# Nanobody design against a CheY-like receiver domain

The target is a CheY chemotaxis protein, or a CheY-like receiver domain, from Parafilimonas: MPVFKKALFVDDDVIAINISERLLTFNGFAEEVVAKTDGEQAKAFLLHNKADLPDIIFVDLYMSIMSGVEFIKWLNTWQAKENLHVPVYVLSSSMSIDDFNLVSKHQISGYIVKPLTSGHLKEITTKHANKLHHFLKLY

The starting design is a nanobody, with residues numbered sequentially along the chain: QVQLQESGGGLVQPGGSLRLSCAASGSISSAYLVGWYRQPPGKQREWVATIYSDGLLLYADSVKGRFAISRDNAKNTVYLQMNDLKPEDTAVYYCNALRNNILSWGQGTQVTVSS

In silico complex, binder last:
């Protein structure tokens, strides 16, 4: 039984998307993975699916059309306005202070150096044990 | 995961000093970084200072030379010494810690700089 019903994965790297989708589903982390290749597509998805939002969001820091930073800024403002609390995990190629500080002032749940691993998924599952309890009660 | 609690906020006159504390329930020395942020009234949260596990210190330009971040591993606490305080430093101050790829935030402590 998956830990989450739906995960949103935002990355303009199609290979990373494919690998991550398999990782999330085969580890029983998410029942459904929605992948978007830029921040504008992710934003549009969230705005048009308010009745069925993802339970967790992964977003790459650097993307060409709408960057991860721009998306996170919008997402934080939108979530505050709508009283939403979807956890957001930032994916980055490095742990440099310059990269981390681009997003550190925003409400993010974590910051992960790529590649995403089953170990990272276990850490995230442990962090969100309260939400896991809620999902189990529904089943 | 690390639970964080800020303390040391309060009302202070311009030019005054305060020391904020960020106490951790887990080992703070294992955190990759610990940061201080502030949210002024009606504004978005902004970065103030960061201390890395290796001791590297970084500051926002607006506080450089007035604020100092430090860590006491024995007390499992990170401090923000704030000197020469100005009315624009008025904000709720938060600490966070990145440990095992998970970011944890404290609840915040109010700092008010007013005569």
């Amino acid at each position: 039984m998956p830990v989450f019903k739906k995960a949103l994965f935002v990355d303009d790297d199609v290979i990373a998307i494919n690998i991550s989708e398999r990782l999330l589903t085969f580890n029983g982390f998410a029942e459904e993975v929605v992948a978007k290749t830029d921040g504008e597509q992710a934003k549009a998805f969230l705005l048009h699916n308010k009745a069925d939002l993802p339970d967790i969001i992964f977003v790459d820091l650097y993307m060409s059309i709408m960057s991860g930073v721009e998306f996170i800024k919008w997402l934080n403002t939108w979530q505050a306005k709508e009283n939403l609390h979807v956890p957001v995990y930032v994916l980055s190629s490095s742990m440099s202070i310059d990269d981390f500080n681009l997003v550190s002032k925003h409400q993010i749940s974590g910051y992960i150096v790529k590649p995403l691993t089953s170990g990272h998924l276990k850490e995230i599952t442990t962090k969100h044990a309260n939400k896991l309890h809620h999902f189990l009660k529904l089943y | 995961q690390v639970q964080l609690q800020e303390s040391g906020g309060g009302l202070v006159q311009p030019g005054g000093s305060l020391r904020l504390s960020c106490a951790a329930s887990g080992s703070i020395s294992s955190a990759y970084l610990v940061g201080w942020y502030r949210q002024p009234p009606g504004k978005q949260r902004e970065w103030v200072a960061t201390i890395y596990s290796d001791g590297l210190l970084l500051y926002a330009d607006s506080v450089k030379g007035r604020f100092a971040i430090s860590r006491d591993n024995a007390k499992n606490t990170v401090y923000l010494q704030m000197n020469d305080l100005k009315p624009e430093d008025t904000a709720v101050y938060y600490c966070n810690a990145l440990r095992n790829n998970i970011l944890s935030w404290g609840q915040g402590t109010q700092v008010t700089v007013s005569s």

Every structure described here, and every gain or loss in binding, came from computation; none was measured in a laboratory.

## CDR3 and CDR1 on Tyr89, Met95 and Phe100

The first mutation was Ile102 to Phe, in the binder's CDR3. In the starting design, Ile102 lay against the target's Tyr89, Ile124 and Lys127, a patch that is mostly nonpolar but has a charged edge. The mutation was computed to be unfavorable, so the starting design remained the best design so far. No reliable position could be predicted for Phe102, so its contacts are unknown. A likely reason is size: the phenylalanine ring is bulkier than isoleucine and may not have fitted the same space.

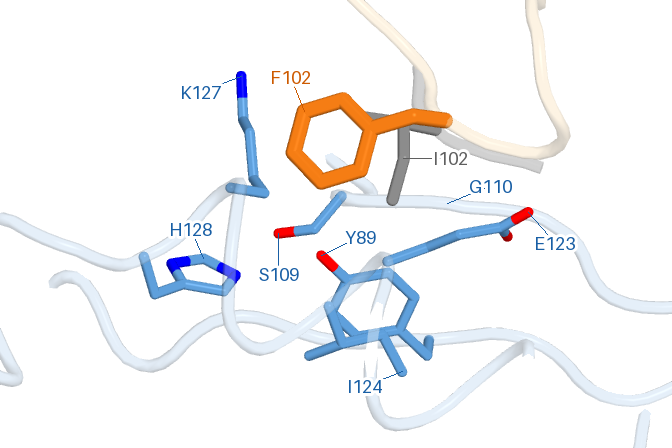
Close-up of Ile102 to Phe, laid onto the earlier design's pose, with the old side chain in gray, the new one in orange and target residues including Tyr89, Glu123, Ile124 and Lys127 in blue. In every panel, a dashed line is a polar contact in that particular model; some don't hold up in repeat predictions, and the text doesn't count them.

The next mutant changed two binder residues together: Tyr32 to Phe in CDR1 and Tyr52 to Ile in CDR2. Tyr32 had packed on the target's Met95 and used its side chain to hydrogen-bond to that residue's backbone, while Tyr52 had rested on Ile97. Together the two mutations were computed to be unfavorable, and the starting design was kept. Neither new side chain could be placed with confidence. Phenylalanine lacks tyrosine's hydroxyl and so could not have made the side-chain hydrogen bond to Met95, which may have contributed, but the pair does not show which mutation mattered more.

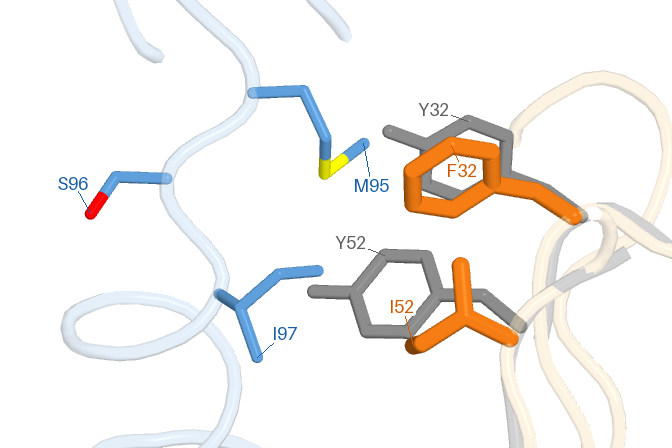
Close-up of Tyr32 to Phe and Tyr52 to Ile, with the target's Met95, Ser96 and Ile97.

Position 102 changed again, this time from Ile to Ser. The residue being replaced was the same isoleucine, set against the target's Tyr89, Ile124 and Lys127. This too came out as unfavorable in the computation, leaving the starting design in place. The new serine had no dependable predicted position. Serine is small and polar, so it probably could not replace the nonpolar surface that isoleucine had offered to Tyr89 and Ile124.

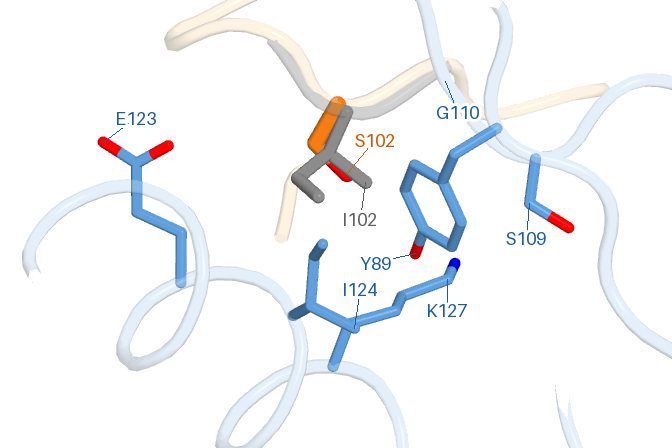
Close-up of Ile102 to Ser, laid onto the earlier design's pose, with target residues including Tyr89, Glu123, Ile124 and Lys127.

The following mutant carried a single mutation in CDR1, Tyr32 to Ser. It removed the aromatic ring that had packed on the target's Met95, along with the side chain that hydrogen-bonded to the Met95 backbone. The prediction was again unfavorable, and the best design so far did not change. Where Ser32 would sit was uncertain. Serine keeps a hydroxyl but is much shorter, so the simplest inference is that it could no longer cover Met95.

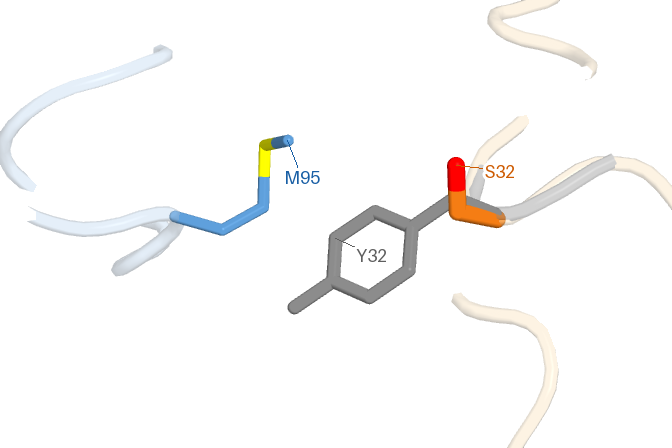
Close-up of Tyr32 to Ser, laid onto the earlier design's pose, with the target's Met95.

Two binder loops were altered in the next mutant: Tyr32 to Asn in CDR1 and Leu98 to Ser in CDR3. Tyr32 had its packing and hydrogen bond at Met95, and Leu98 packed on the target's Met95, Phe100 and Tyr111. The combination was computed to be unfavorable, so it was not carried forward. Neither replacement had a trustworthy predicted position. Both were smaller and more polar than the residues they replaced, a probable handicap beside Met95 and Phe100, though the loss cannot be divided between them.

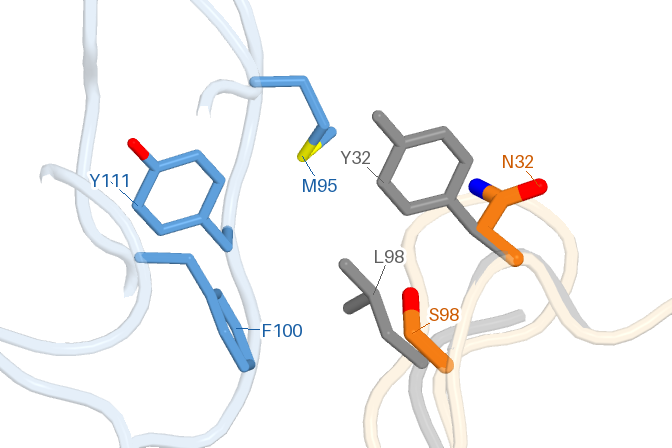
Close-up of Leu98 to Ser and Tyr32 to Asn, laid onto the earlier design's pose, with the target's Met95, Phe100 and Tyr111.

Leu98 was then changed alone, to Tyr. The leucine had filled a nonpolar site formed by the target's Met95, Phe100 and Tyr111. Computation judged this mutation unfavorable as well, and the starting design was still the best design so far. The model gave no dependable view of Tyr98. Tyrosine could in principle stack on aromatic neighbors, but it is larger than leucine and carries a polar hydroxyl, so crowding is a reasonable guess.

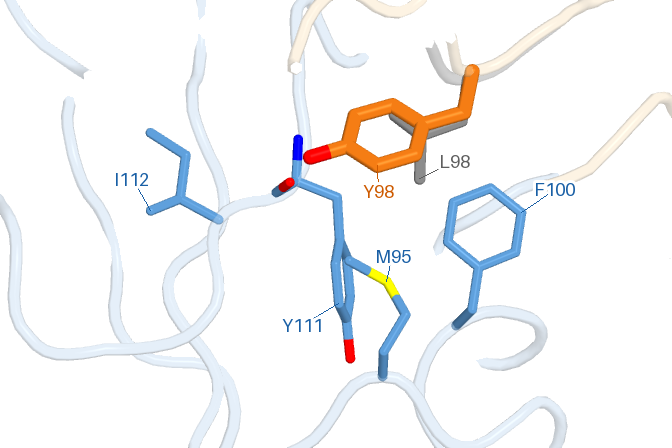
Close-up of Leu98 to Tyr, laid onto the earlier design's pose, with the target's Met95, Phe100, Tyr111 and Ile112.

## CDR3 along Tyr111, Ile112 and Glu123

Asn101 to Ile came next, in CDR3. Asn101 had formed a backbone-to-backbone hydrogen bond with the target's Tyr111, packed on Ile112, and hydrogen-bonded to Glu123. This mutation was computed to be favorable, and the mutant became the best design so far. Ile101 kept the backbone hydrogen bond to Tyr111 and packed on Ile112, His120, Glu123 and Ile124. The binder's Asn100 now hydrogen-bonded to Glu123, and Leu103 gained contact with Phe100. In exchange, Tyr32 lost its hydrogen bond to the Met95 backbone and Ile102 lost its contact with Ile124. The likely benefit was the wider nonpolar contact of isoleucine, especially with Ile112 and Ile124.

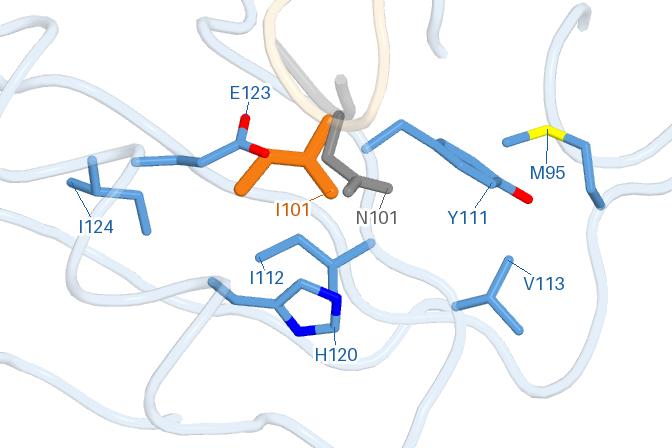
Close-up of Asn101 to Ile, with target residues including Tyr111, Ile112, His120, Glu123 and Ile124.

With Ile101 now in the background, the next mutant combined Tyr52 to Phe in CDR2 with Ile101 to Asn, which restored the original residue in CDR3. Tyr52 had packed on the target's Ile97, and Ile101 had its backbone bond to Tyr111 and its broad packing around Ile112 and Ile124. The pair was computed to be strongly unfavorable, and the Ile101 design stayed in front. Neither new residue could be placed reliably. Losing isoleucine's nonpolar surface probably hurt, but the share owed to Phe52 remained unknown.

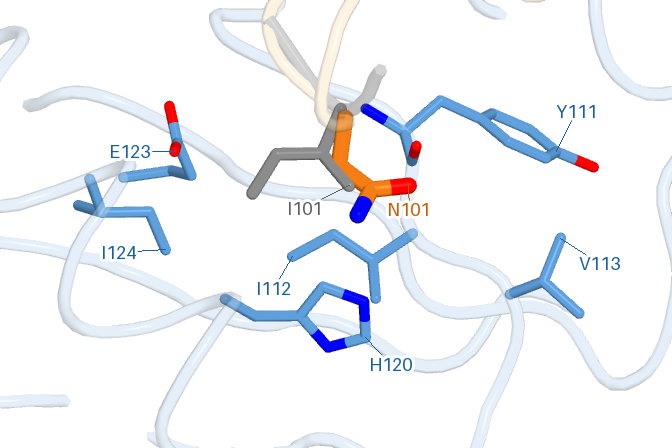
Close-up of Ile101 to Asn, with target residues including Tyr111, Ile112, His120, Glu123 and Ile124.

Another pair followed, both in CDR3: Asn96 to Tyr and Ile101 to Lys. Asn96 had only a marginal contact with the target's Ser104, whereas Ile101 was central, packing on Ile112, His120, Glu123 and Ile124. A strongly unfavorable result was computed, and the best design so far was unchanged. Neither side chain had a confident predicted position. Lysine might have been expected to pair with the negative charge of Glu123, but it would also have put a positive charge beside nonpolar Ile112 and Ile124, which is a plausible cost. The bulky Tyr96 may have contributed too.

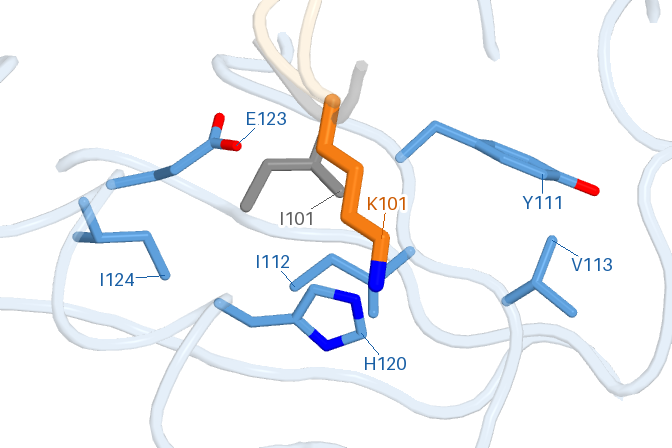
Close-up of Ile101 to Lys, laid onto the earlier design's pose, with target residues including Tyr111, Ile112, His120, Glu123 and Ile124.

The next mutant joined Tyr52 to Phe with Asn100 to Asp. Tyr52 packed on the target's Ile97, and Asn100 both packed on and hydrogen-bonded to Glu123. The two mutations together were computed to be unfavorable, and the Ile101 design was retained. Phe52 still packed on Ile97, but Asp100 now sat close to Glu123 with the same negative charge, and Leu98 lost its contact with Met95. Repulsion between the two acids is the most obvious explanation, although Asp100 was not tried without Phe52.

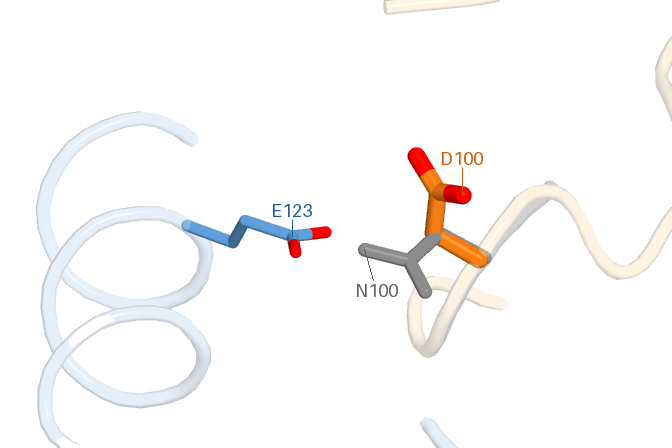
Close-up of Asn100 to Asp, with the target's Glu123.

## CDR2 at Ile97 and CDR3 at Phe100

Tyr52 to Asn in CDR2 was then paired with Leu98 to Thr in CDR3. The tyrosine had packed on the target's Ile97, and the leucine on Met95, Phe100 and Tyr111. This double mutant was computed to be strongly unfavorable and was set aside. No firm contacts could be assigned to either new residue. Each mutation replaced a larger side chain with a smaller, more polar one, so weaker nonpolar contact is the probable reason, with the two contributions inseparable.

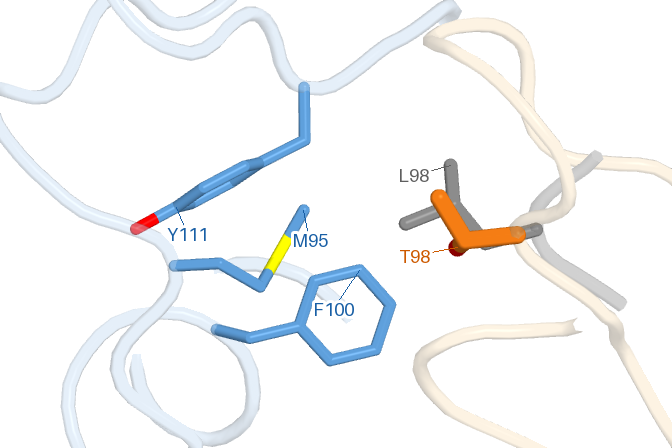
Close-up of Leu98 to Thr, with the target's Met95, Phe100 and Tyr111.

The next mutant combined Tyr52 to His with Leu103 to Ile. Tyr52 had packed on the target's Ile97. Leu103 had packed on Phe100 and Ile108 and made a backbone-to-backbone hydrogen bond with Ser109. Together these mutations were computed to be favorable, and the mutant became the best design so far. His52 still packed on Ile97. Ile103 kept all of leucine's contacts and added packing on Ser109 and Gly110. Elsewhere in the binder, Leu33 gained contact with Ile97 and Ile102 with Glu123, while Leu98 lost Met95. The added contacts around Ile103 may account for some of the gain, but His52 came with it, so neither mutation can be credited alone.

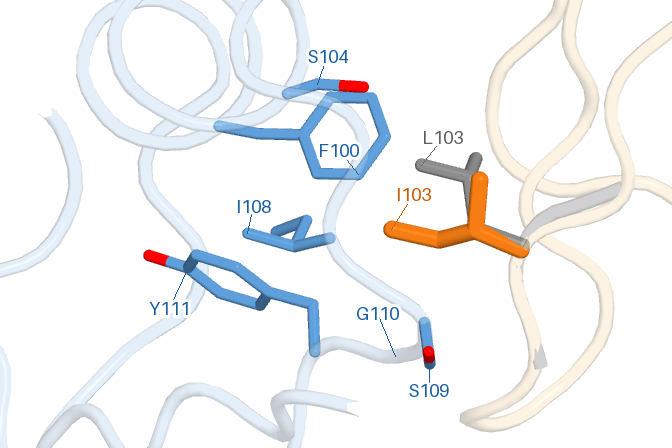
Close-up of Leu103 to Ile, with target residues including Phe100, Ile108, Ser109 and Gly110.

## CDR3 and CDR2 around Tyr89, Glu123 and Asn101

Ile102 to Phe was now made in this newer background. Here Ile102 packed on the target's Tyr89, Glu123 and Lys127. The mutation was computed to be unfavorable, and the design with His52 and Ile103 held its place. This time the ring could be modelled: it kept all three contacts and added Ile124. Around it, the binder's Gln1 lost Lys127 and Asn100 lost its packing on Glu123, while Arg45 gained a side-chain hydrogen bond to the backbone of Lys105. The contacts of Phe102 itself do not explain the loss; its bulk may have disturbed neighboring residues.

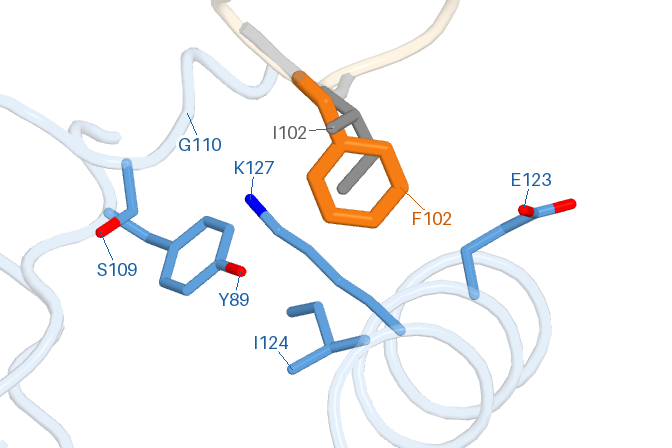
Close-up of Ile102 to Phe in the newer background, with target residues including Tyr89, Glu123, Ile124 and Lys127.

The next mutation fell in CDR2, Thr50 to Tyr. Thr50 had made a hydrogen bond to the target's Asn101. The computed effect was unfavorable, and the best design so far stood. Tyr50 kept a hydrogen bond to Asn101 and also packed on Ile97, Phe100 and Asn101, while Leu98 regained Met95. The one recorded loss was the contact between the binder's Trp47 and Asn101. By contacts alone this mutant looked richer, so they do not account for the result; the strain of fitting a much larger residue is only a possibility.

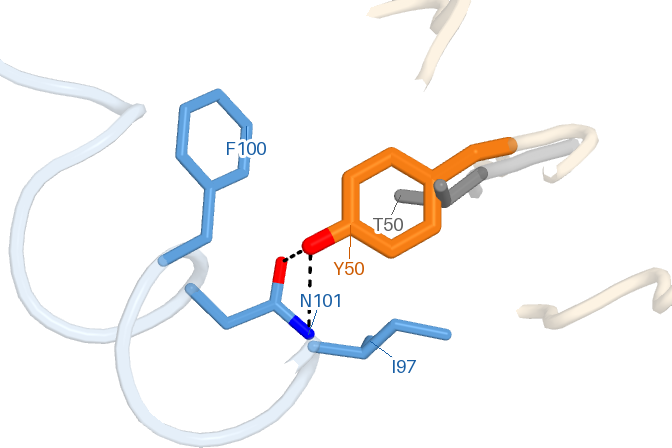
Close-up of Thr50 to Tyr, with the target's Ile97, Phe100 and Asn101.

Ile102 to Val was a far smaller change in CDR3, removing a single carbon from the side chain that packed on the target's Tyr89, Glu123 and Lys127. Even so, it was computed to be unfavorable, and the isoleucine was kept. Val102 still packed on Glu123 and Lys127 but no longer reached Tyr89, and Gln1 lost its contact with Lys127. The shorter side chain probably explains the lost contact with Tyr89.

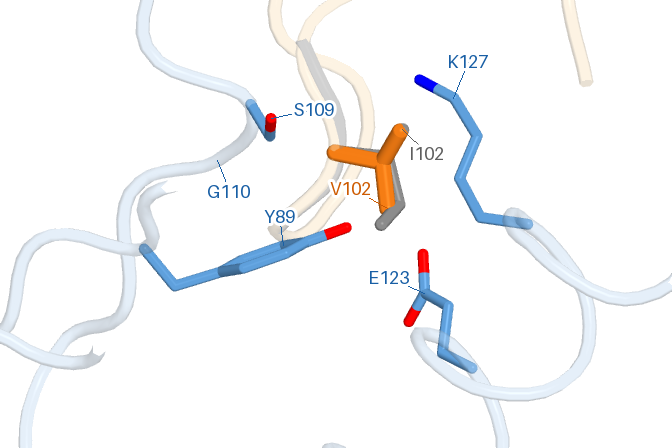
Close-up of Ile102 to Val, with target residues including Tyr89, Glu123 and Lys127.

## CDR3 position 101

Ile101 to Asn was next made by itself. The isoleucine held its backbone bond to the target's Tyr111 and packed on Ile112, His120, Glu123 and Ile124. On its own, the mutation was computed to be unfavorable, and Ile101 stayed. Asn101 kept the backbone bond and the packing on Ile112, and it gained a hydrogen bond to Glu123. However, it lost its packing on His120 and Ile124, and Asn100 lost both of its contacts with Glu123. The new polar bond apparently did not repay the nonpolar contact given up.

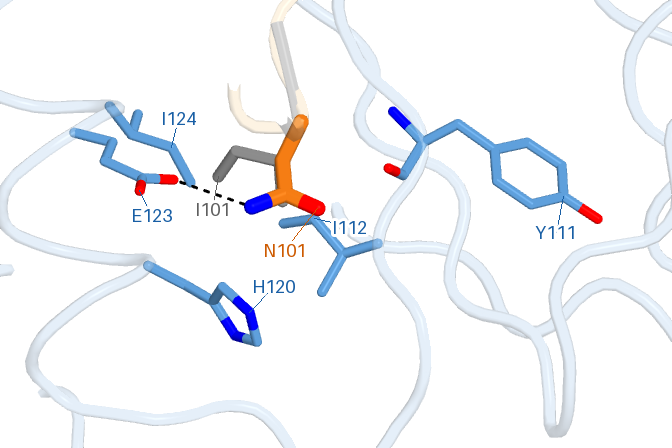
Close-up of Ile101 to Asn, with the target's Tyr111, Ile112, His120, Glu123 and Ile124.

The same residue was then changed from Ile to Leu, a nonpolar side chain of equal size but different branching. The contacts at stake were again the backbone bond to Tyr111 and the packing on Ile112, His120, Glu123 and Ile124. The mutation was computed to be strongly unfavorable, so it was not adopted. Leu101 kept every one of those contacts and added Tyr89. The losses lay next door: Asn100 lost its hydrogen bond and packing at Glu123, and Ile102 also lost Glu123. Leucine's different shape may have displaced these neighbors, though the contacts do not clearly explain so large a drop.

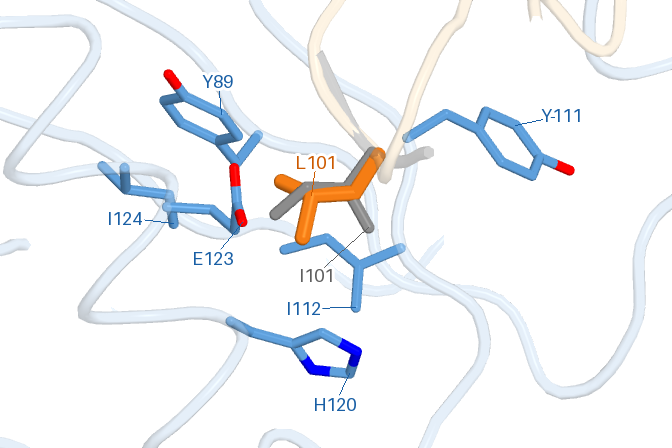
Close-up of Ile101 to Leu, with target residues including Tyr89, Ile112, His120, Glu123 and Ile124.

## CDR1 at Met95

Tyr32 to Lys returned to CDR1. By this stage Tyr32 only packed on the target's Met95, its earlier hydrogen bond to the Met95 backbone having already gone. The mutation was computed to be favorable, and the mutant became the best design so far. Lys32 still packed on Met95, while Gln1 lost Lys127 and Ile102 lost Glu123. No gained contact explains the improvement. One possibility is that lysine's long carbon chain covered Met95 while its charged end stayed in water.

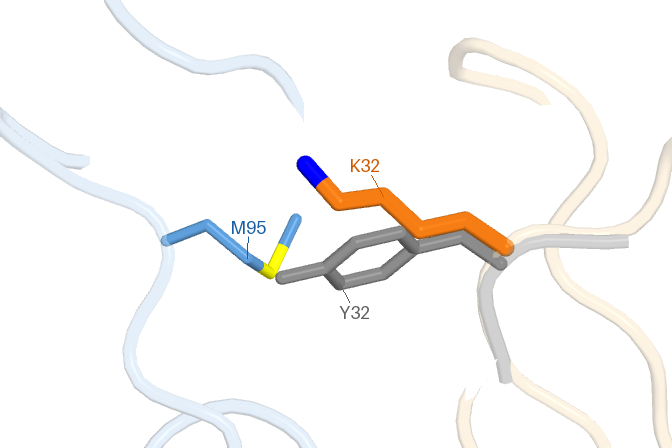
Close-up of Tyr32 to Lys, with the target's Met95.

## The final design

That mutant is the overall best, carrying Lys32, His52, Ile101 and Ile103. It was predicted to be far better than the starting design, although its modelled interface is only moderately certain: QVQLQESGGGLVQPGGSLRLSCAASGSISSAKLVGWYRQPPGKQREWVATIHSDGLLLYADSVKGRFAISRDNAKNTVYLQMNDLKPEDTAVYYCNALRNIIISWGQGTQVTVSS

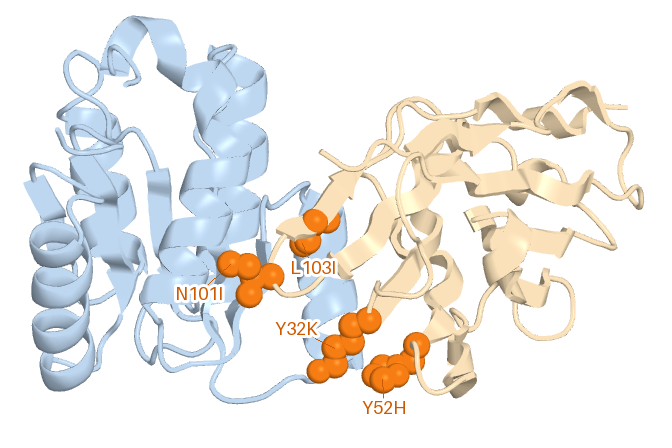
The whole final complex, with the target in pale blue, the binder in pale orange and the side chains that differ from the starting design as orange spheres.

## What this target wants from a binder

The predictions favor a nonpolar CDR3 core. Position 101 is the clearest case: isoleucine, packed on Ile112, His120, Glu123 and Ile124, was preferred to asparagine and leucine in single mutants, and lysine failed in a pair. Position 102 also favors isoleucine, against Tyr89, Ile124 and Lys127; phenylalanine, valine and serine were all unfavorable, so both extra bulk and lost bulk are best avoided there.

At position 98, leucine is favored beside Met95 and Phe100. Tyrosine was unfavorable alone, and serine and threonine were unfavorable in pairs. Isoleucine at 103 looks promising near Phe100, Ile108, Ser109 and Gly110, but its gain came together with His52. That histidine is likewise unproven alone, though it kept contact with Ile97.

Polar residues are favored at selected edges. Asn100 suits Glu123, while an acid there risks repulsion, as the Asp100 pair suggests. Thr50 hydrogen-bonds to Asn101, and the larger tyrosine was unfavorable. At position 32, a long side chain such as lysine is favored over Met95, and serine did poorly. The binder's Tyr37, which hydrogen-bonds to Ser104, was never varied, so keeping it is a cautious choice rather than a tested one.

The broader lesson is that counting contacts was not enough: Phe102, Tyr50 and Leu101 all kept or gained contacts of their own, yet were predicted to weaken binding.